The target is a ferritin family protein from a Syntrophomonadaceae bacterium.

Target sequence: MGWSTLKFSGEEIIEIALQMEESGKLFYETALPLAESDKLKEMLAYLAKEEEKHYQTFLSLGEQLKYQVRPNESYAGEYEDYVKSLIDSHIFKLTEVEDLVKEIKKDRDIIRFAINFEKDSIAIFQEFRNASNKEGAEILEKLINEEKEHIKKISQFFHSM

Starting nanobody, numbered sequentially along the chain: QVQLQESGGGLVQAGGSLRLSCAASGTILSRKVVGWYRQAPGKERELVAGISILGRTNYADSVKGRFTISRDNAKNTVYLQMNSLKPEDTAVYYCAVGYLLGSGYPVRYPYWGQGTQVTVSS

Backbone model:
Amino acid sequence: MGWSTLKFSGEEIIEIALQMEESGKLFYETALPLAESDKLKEMLAYLAKEEEKHYQTFLSLGEQLKYQVRPNESYAGEYEDYVKSLIDSHIFKLTEVEDLVKEIKKDRDIIRFAINFEKDSIAIFQEFRNASNKEGAEILEKLINEEKEHIKKISQFFHSM
Amino acid sequence: QVQLQESGGGLVQAGGSLRLSCAASGTILSRKVVGWYRQAPGKERELVAGISILGRTNYADSVKGRFTISRDNAKNTVYLQMNSLKPEDTAVYYCAVGYLLGSGYPVRYPYWGQGTQVTVSS
């Protein structure tokens, strides 16, 4: 078995989160020049900045939480298998950002990919929150709420098209 | 555009040491999973060492205790220090940059360097 990050130590959780935020930022930055609407370009620039802020938050958390976030021992087998399956089936693949961008034909494609990425991030971060101590859970809850605001913003733009 | 340039290969006597470098442009290596791979003639490419975003390292069993992967964020460069080299370490060594994707990290490395030859004579 190669190196695996799905044992839900604090470092593994932060490592996964860092990559998800970097993937989101890369998607928004790469999609921006392909957007036709100026309002969409503005939204993508904003979302890229937001993903960078979340990246920095997780990096800072990595220094604080790597010894605080522990899997619940009574749920280690079943819960770990569930969360691993969720990540395997819902994570945006970092190497697929370039492939996804090639599939963009219309602004609607960008919107669809953006919403799905934000939804996948929330689902996984909610499970990370469930595996964290109180301090980590509170920080993750704040980040989850920010990702929910991103979905609202994207949806509002879509309905104004 | 991501570009990776390996250097530091060459001919060395068995028991000797080499330090490989992978310098990058168009990407920030501290934000990526970086791996060193090697391919000997007639063999498939294999992972030698990897380093994660938070600095966790992993090594193939065949090189544990002899090779060390490290990263210099200021220089945007990843190194492979190879000590106690053996003739079976002879291969082209490649730097690869990727992301963690699901279980079995790393799953995919979309960016590769051109490789640097390491030859260990007996």

All structures and changes in binding described here are predicted, not measured.

## Mutant 1

The binder changes K to H at position 32 (CDR1), S to T at 52 (CDR2) and S to P at 103 (CDR3). K32 forms a salt bridge with the target's E22, S52 hydrogen-bonds to its E15, and the S103 backbone bonds to its D88.

The combination is predicted to strengthen binding and is carried forward. H32 rests against the target's L94, T52 keeps the E15 bond and adds W3, and P103 meets K7, F8 and K84. Added nonpolar contact may outweigh the lost polar bonds, though no single change can be credited.

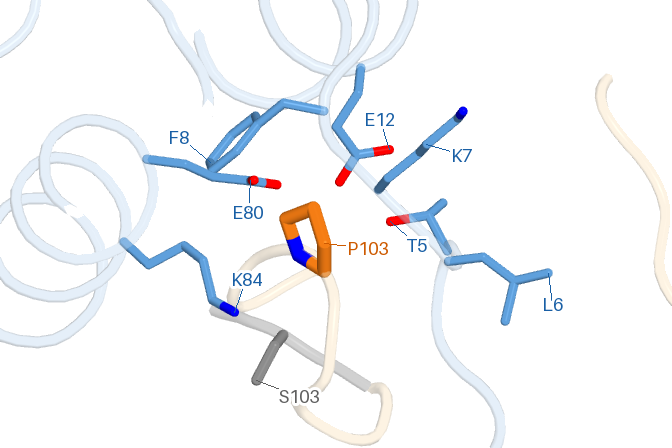
S to P at 103 near the target's K7, F8 and K84, with the old side chain gray, the new one orange and target residues blue. Throughout, dashed lines are the polar contacts of just the one model drawn; the text counts only contacts that most of the models share.

## Mutant 2

In CDR2, I becomes N at position 53 and L becomes K at 54. Both old residues touch the target's L18 and bond to its E15 through their backbones; L54 also lies against I14 and E15.

A much weaker binder is expected, and the model cannot place it reliably. Polar side chains probably suit the hydrophobic I14 and L18 patch poorly.

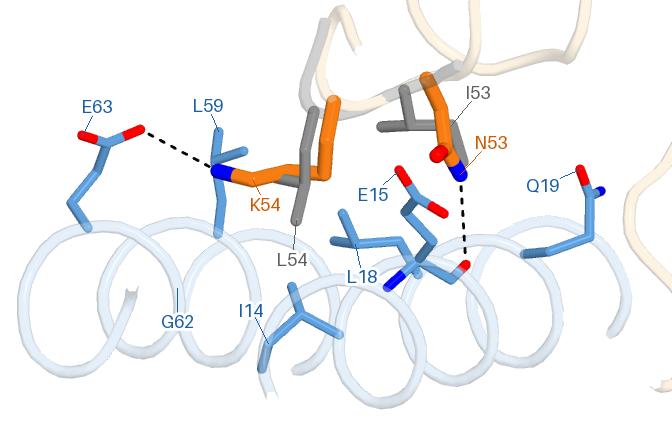
I to N at 53 and L to K at 54, near the target's I14, E15 and L18.

## Mutant 3

CDR3 takes Y to F at position 99, Y to N at 105 and V to Y at 107. Y99 touches the target's K93 and L94, Y105 grazes W3, S4 and K84, and V107 lies against W3 with a backbone-to-backbone hydrogen bond.

The modelled interface deteriorates. The binder shifts, F99 and N105 find no lasting partner, and Y107 meets the target's K93. Losing the hold on W3 may contribute.

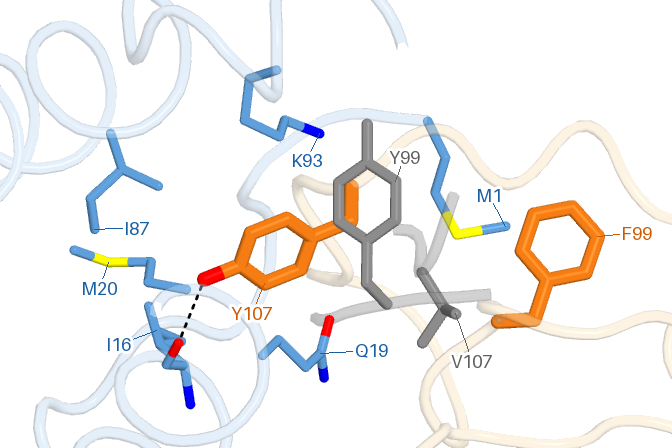
Y to F at 99 and V to Y at 107, near the target's Q19, I87 and K93.

## Mutant 4

The changes are L to D at position 54 and P to G at 110. L54 covers the target's I14, E15 and L18, while P110 touches its T95.

This mutant is far less likely to bind, by the model, and has no dependable placement. Aspartate would bring negative charge to a hydrophobic patch flanked by glutamates, and glycine may loosen CDR3.

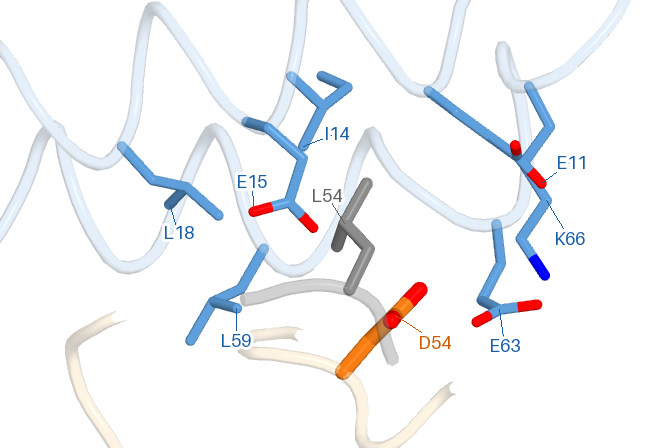
L to D at 54, near the target's E11, I14, E15 and L18.

## Mutant 5

CDR2 receives T to N at position 52, I to T at 53 and N to D at 58. T52 and I53 bond to the target's E15, I53 touches L18, and T52 and N58 touch W3.

Binding is predicted to weaken. T53 adds a bond to the target's E15 and D58 stays on W3, but N52 makes only glancing contact. The binder's unchanged L54 loses E15 and L18, a plausible cause.

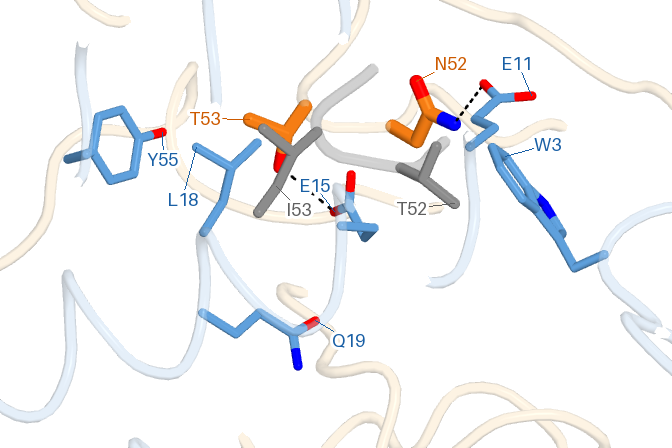
T to N at 52 and I to T at 53, near the target's W3, E15 and L18.

## Mutant 6

Here L becomes I at position 101 and Y becomes F at 105. L101 touches the target's K93, and Y105 brushes W3, S4 and K84.

Predicted binding is about level, so the best design so far stands. I101 skims the target's W3 and I87, and F105 has no steady partner. Elsewhere, new contacts with E11 and E12 may offset losses at W3.

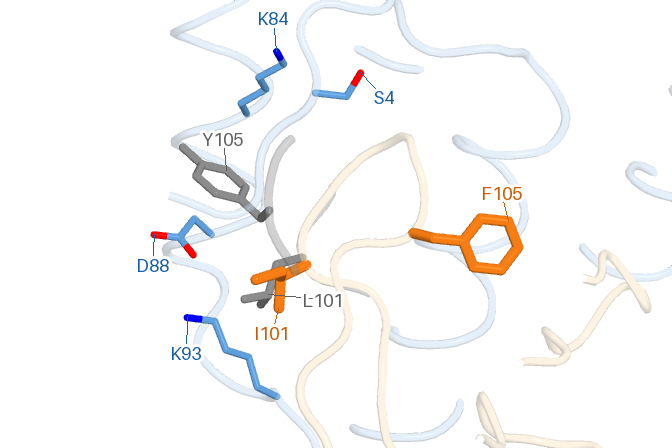
L to I at 101 and Y to F at 105, near the target's K84, D88 and K93.

## Mutant 7

This mutant has G to Y at position 50, Y to R at 109 and Y to H at 111. G50 grazes the target's W3, Y109 hydrogen-bonds to it, and Y111 touches L94 and bonds to E98.

The modelled interface is no better or worse, and nothing is kept. The binder shifts, Y50 and R109 make no stable contact, and H111 only brushes the target's E98. The lost contacts seem dispensable.

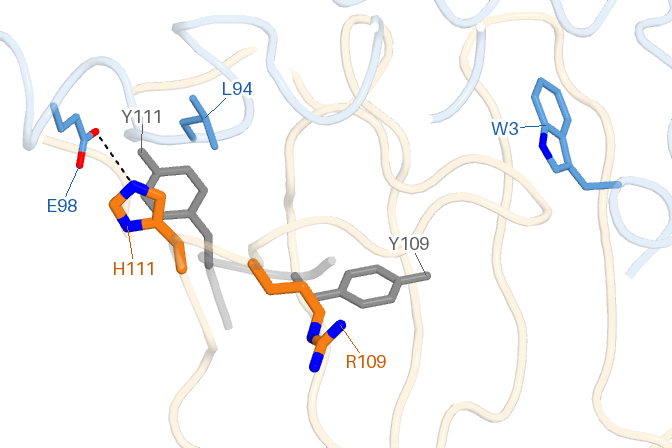
Y to R at 109 and Y to H at 111, near the target's W3, L94 and E98.

## Mutant 8

The changes are I to V at position 53 and R to L at 56. I53 holds the target's E15 and L18; R56 forms salt bridges with E12 and E15.

Expected binding hardly moves, and the pair is set aside. V53 preserves isoleucine's contacts, and L56 leans on the target's E11. A smaller hydrophobic residue apparently serves at 53, and charge at 56 looks optional.

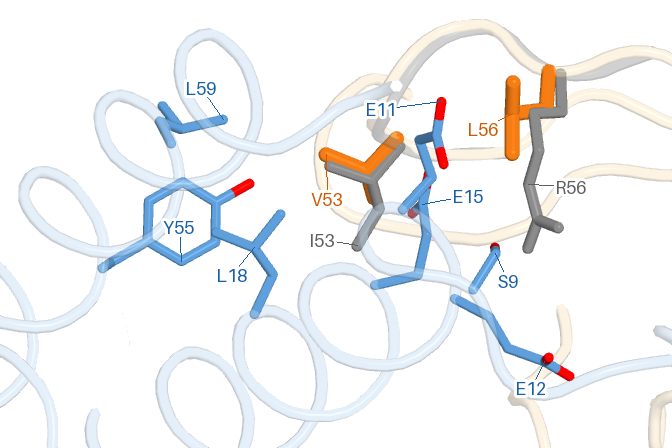
I to V at 53 and R to L at 56, near the target's E11, E15 and L18.

## Mutant 9

G becomes F at position 50 and Y becomes D at 111. G50 sits at the edge of the target's W3, and Y111 contacts L94 and E98.

The model finds this mutant about as likely to bind, and it is not retained. The binder shifts and neither new residue engages the target, again suggesting that these positions contribute little.

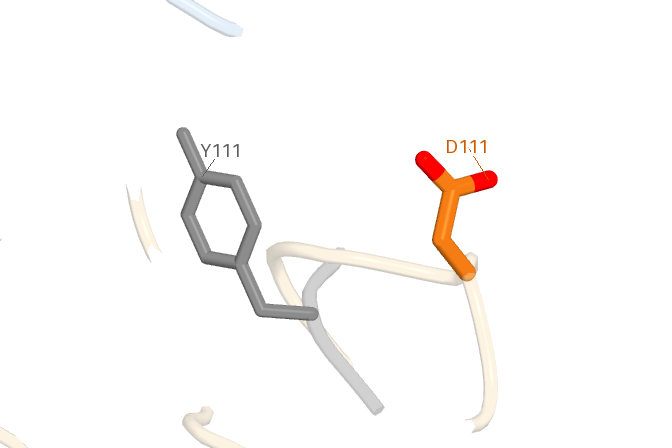
Y to D at 111, with no target residue close enough to draw.

## Mutant 10

The binder takes H to E at position 32, V to Y at 33 and G to M at 98. H32 touches the target's L94, V33 touches W3, and G98 has no regular partner.

Predicted binding weakens sharply, with no trustworthy arrangement of the complex. E32 might repel the target's E22, or the larger residues might crowd the loop bases; no contacts are available to decide.

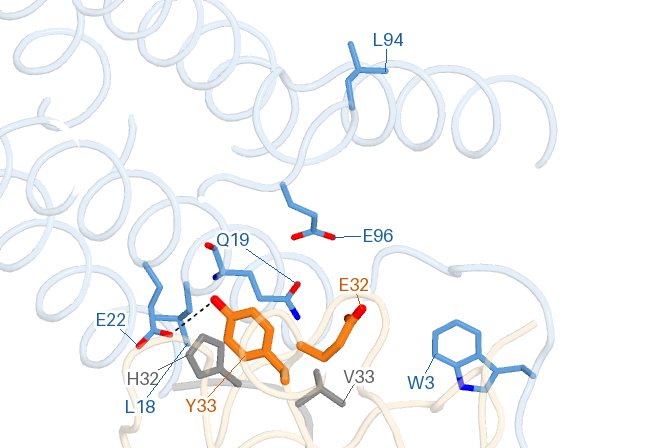
H to E at 32 and V to Y at 33, near the target's W3, E22 and L94.

## Mutant 11

In CDR3, L becomes I at position 101 and P becomes E at 106. L101 touches the target's K93, while P106 skims G2, W3 and S4.

A stronger binder is expected, and this becomes the best design so far. The binder shifts, and E106 forms a salt bridge with the target's K84. I101 lightly touches K84, I87 and D88. The binder's L100 gains the target's E12 and I16, and P103 gains E80, while some W3 contacts disappear. Since I101 also appeared in the neutral mutant 6, E106 is the likelier contributor, though it is never tested alone.

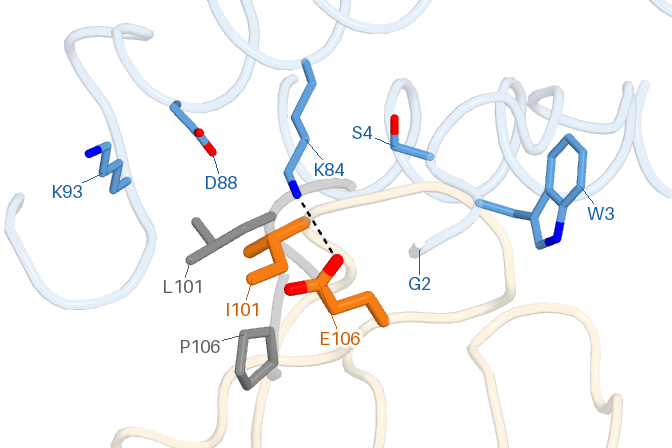
L to I at 101 and P to E at 106, near the target's W3, K84 and D88.

## Mutant 12

The changes are L to W at position 54, R to M at 56 and Y to K at 99. L54 fits against the target's I14, E15, L18 and G62, R56 pairs with E11, and Y99 touches Q19.

The modelled interface deteriorates. W54 reaches the target's E11 and K66, M56 rests on E11, and K99 bonds to S23, F92 and E96. However, the binder's E106 loses K84 and its Y105 loses the E11 bond, which may outweigh those gains.

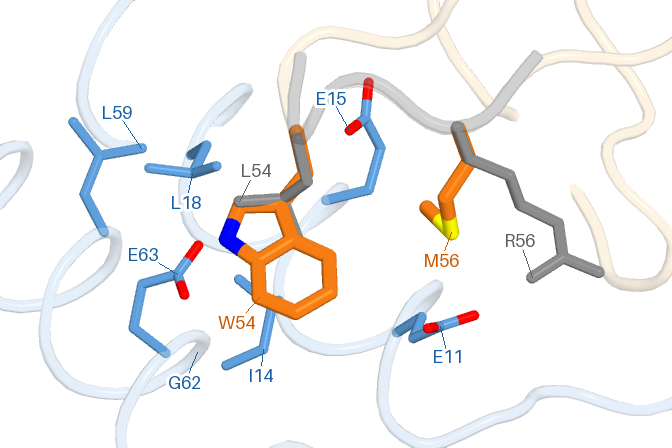
L to W at 54 and R to M at 56, near the target's E11, I14 and L18.

## Mutant 13

T becomes N at position 52, P becomes D at 103 and Y becomes K at 105. T52 bonds to the target's E15, P103 lies against F8 and E80, and Y105 bonds to E11 and E12.

These changes are predicted to weaken binding greatly. N52 keeps the target's E15, D103 moves to K84 and K105 pairs with E12. The binder shifts, however, and its L54 and G104 lose their backbone bonds to E15 and E12, possibly unseating both loops.

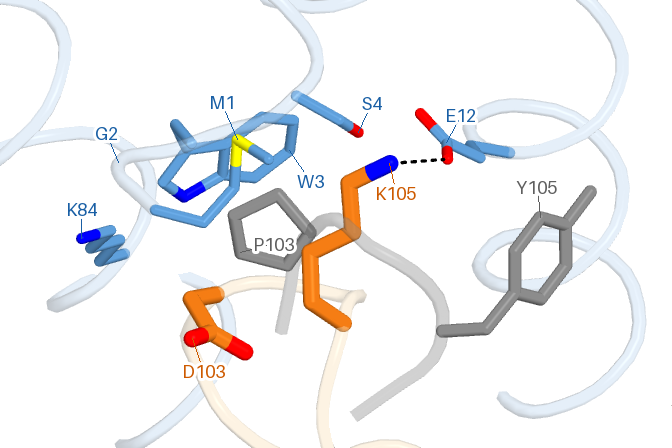
P to D at 103 and Y to K at 105, near the target's W3, E12 and K84.

## Mutant 14

This mutant carries R to Q at position 56, Y to E at 99 and Y to K at 105. R56 and Y105 engage the target's E11, Y105 also holds E12, and Y99 touches Q19.

Predicted binding is essentially unchanged, and the mutant is not kept. Q56 hydrogen-bonds to the target's E11, E99 adds K93 and L94, and K105 retains the backbone bond to E12. Lysine at 105 therefore seems unlikely to explain mutant 13 alone.

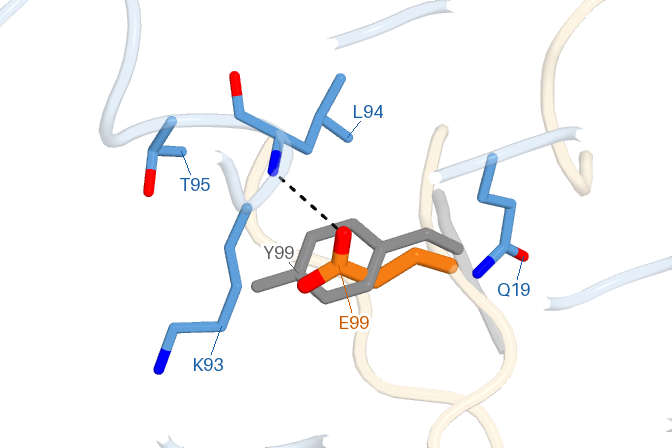
Y to E at 99, near the target's Q19, K93 and L94.

## Mutant 15

The changes are T to K at position 52, P to K at 103 and Y to H at 105. The old residues contact the target's E15, F8 and E80, and E11 and E12, respectively.

The modelled interface holds about steady, so the best design so far remains. K52 touches the target's E15, K103 grazes K84 and H105 bonds to E12. The binder's E106 loses its salt bridge without evident cost. Positive charge near an acidic surface may compensate, but the contacts leave this unexplained.

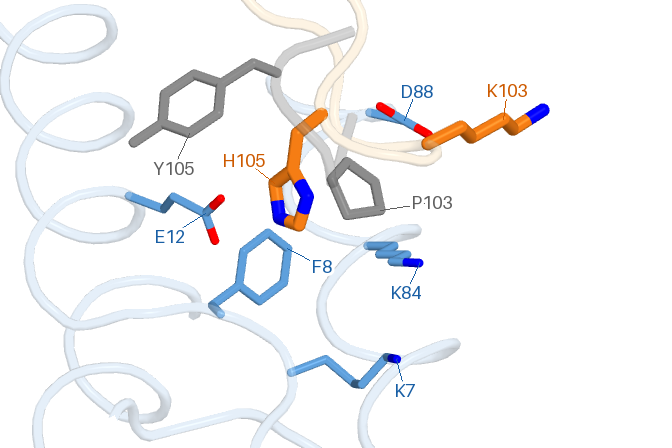
P to K at 103 and Y to H at 105, near the target's F8, E12 and K84.

## Mutant 16

S becomes N at position 30, R becomes V at 31 and G becomes N at 102. R31 forms salt bridges with the target's E22 and E52 and lies against Y55, near the like-charged K25. S30 brushes Y55, and G102 brushes F8 and E12.

By the model, this mutant is much less likely to bind. N30 bonds to the target's E22 and N102 touches K84, but V31 finds no partner. The binder shifts and its I53 and L54 lose their E15 bonds, suggesting that R31 may be an anchor.

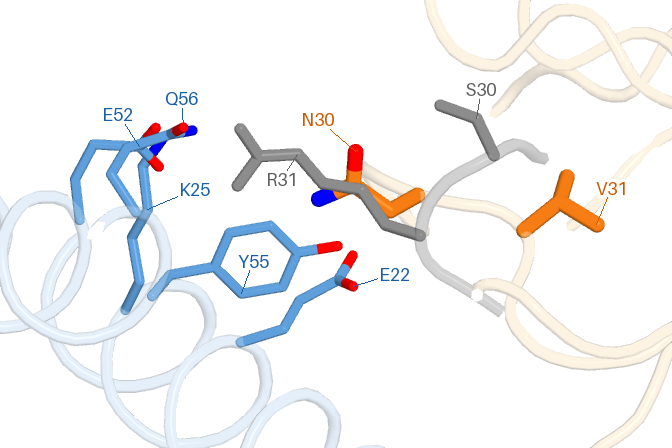
S to N at 30 and R to V at 31, near the target's E22, E52 and Y55.

## Mutant 17

The binder takes T to S at position 52 and L to D at 100. T52 bonds to the target's E15. L100 lies against E12, E15 and I16, with a backbone bond to Q19.

A far weaker binder is expected. S52 keeps its bond, but the binder shifts and D100 turns toward the target's S4, T5 and L6. The binder's G104 and Y105 lose their E12 bonds. Aspartate probably fits poorly between glutamates and cannot replace leucine's hydrophobic contact.

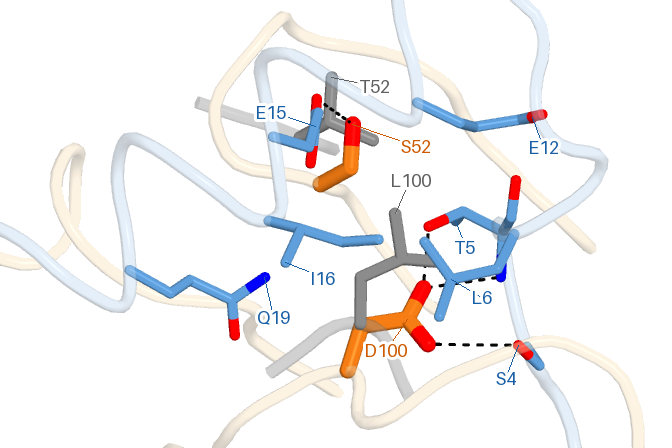
T to S at 52 and L to D at 100, near the target's E12, E15 and I16.

## Mutant 18

L becomes I at position 54 and P becomes A at 103. L54 covers the target's I14, E15, L18 and G62, and P103 touches F8 and E80.

The modelled interface deteriorates markedly. As the binder shifts, I54 keeps the target's E15 but trades I14, L18 and G62 for E11 and Y67. A103 moves to K84 and D88. Leucine's shape may matter as well as its hydrophobicity, though the alanine could share responsibility.

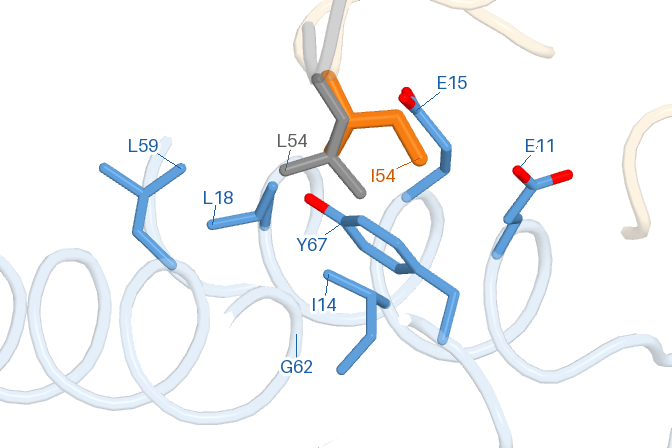
L to I at 54, near the target's I14, L18 and Y67.

## What the target wants

The best design overall is mutant 11, with K to H at 32, S to T at 52, L to I at 101, S to P at 103 and P to E at 106. It is predicted to bind far more strongly than the starting nanobody, with a confidently modelled interface.

Final sequence: QVQLQESGGGLVQAGGSLRLSCAASGTILSRHVVGWYRQAPGKERELVAGITILGRTNYADSVKGRFTISRDNAKNTVYLQMNSLKPEDTAVYYCAVGYLIGPGYEVRYPYWGQGTQVTVSS

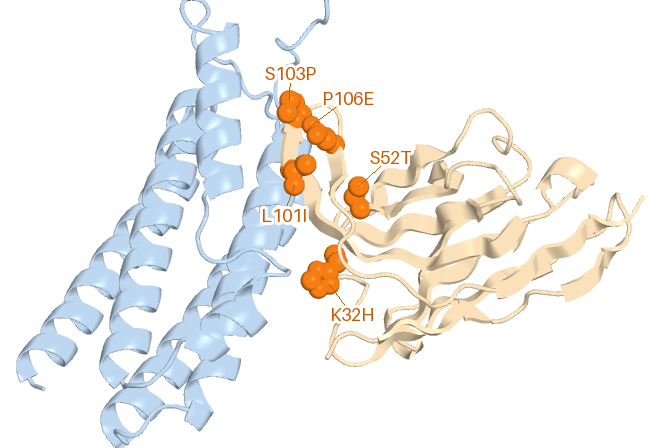
The whole final complex, with the target pale blue, the binder pale orange and side chains that differ from the start as orange spheres.

The predictions favor a binder that covers the hydrophobic residues of the target's acidic helix from E11 to E22. That means leucine at binder position 54 against the target's I14 and L18, isoleucine or valine at 53, and leucine at 100 against I16. Backbone bonds to the target's E12, E15 and Q19 accompany this fit.

Around that core, the model favors arginine at binder position 31 for the target's E22 and E52, proline at 103 by F8, and glutamate at 106 opposite K84, although one neutral mutant does without that proline and the K84 salt bridge. Binder positions 50, 56, 99, 105, 109 and 111 accept varied side chains in some combinations.

The predictions argue against replacing the binder's L54 or R31, putting polar residues at 53, or placing aspartate at 100 or 103. These changes were all tested alongside others, so each attribution is tentative. Extra polar bonds appear to offer little when they come at the expense of the central fit.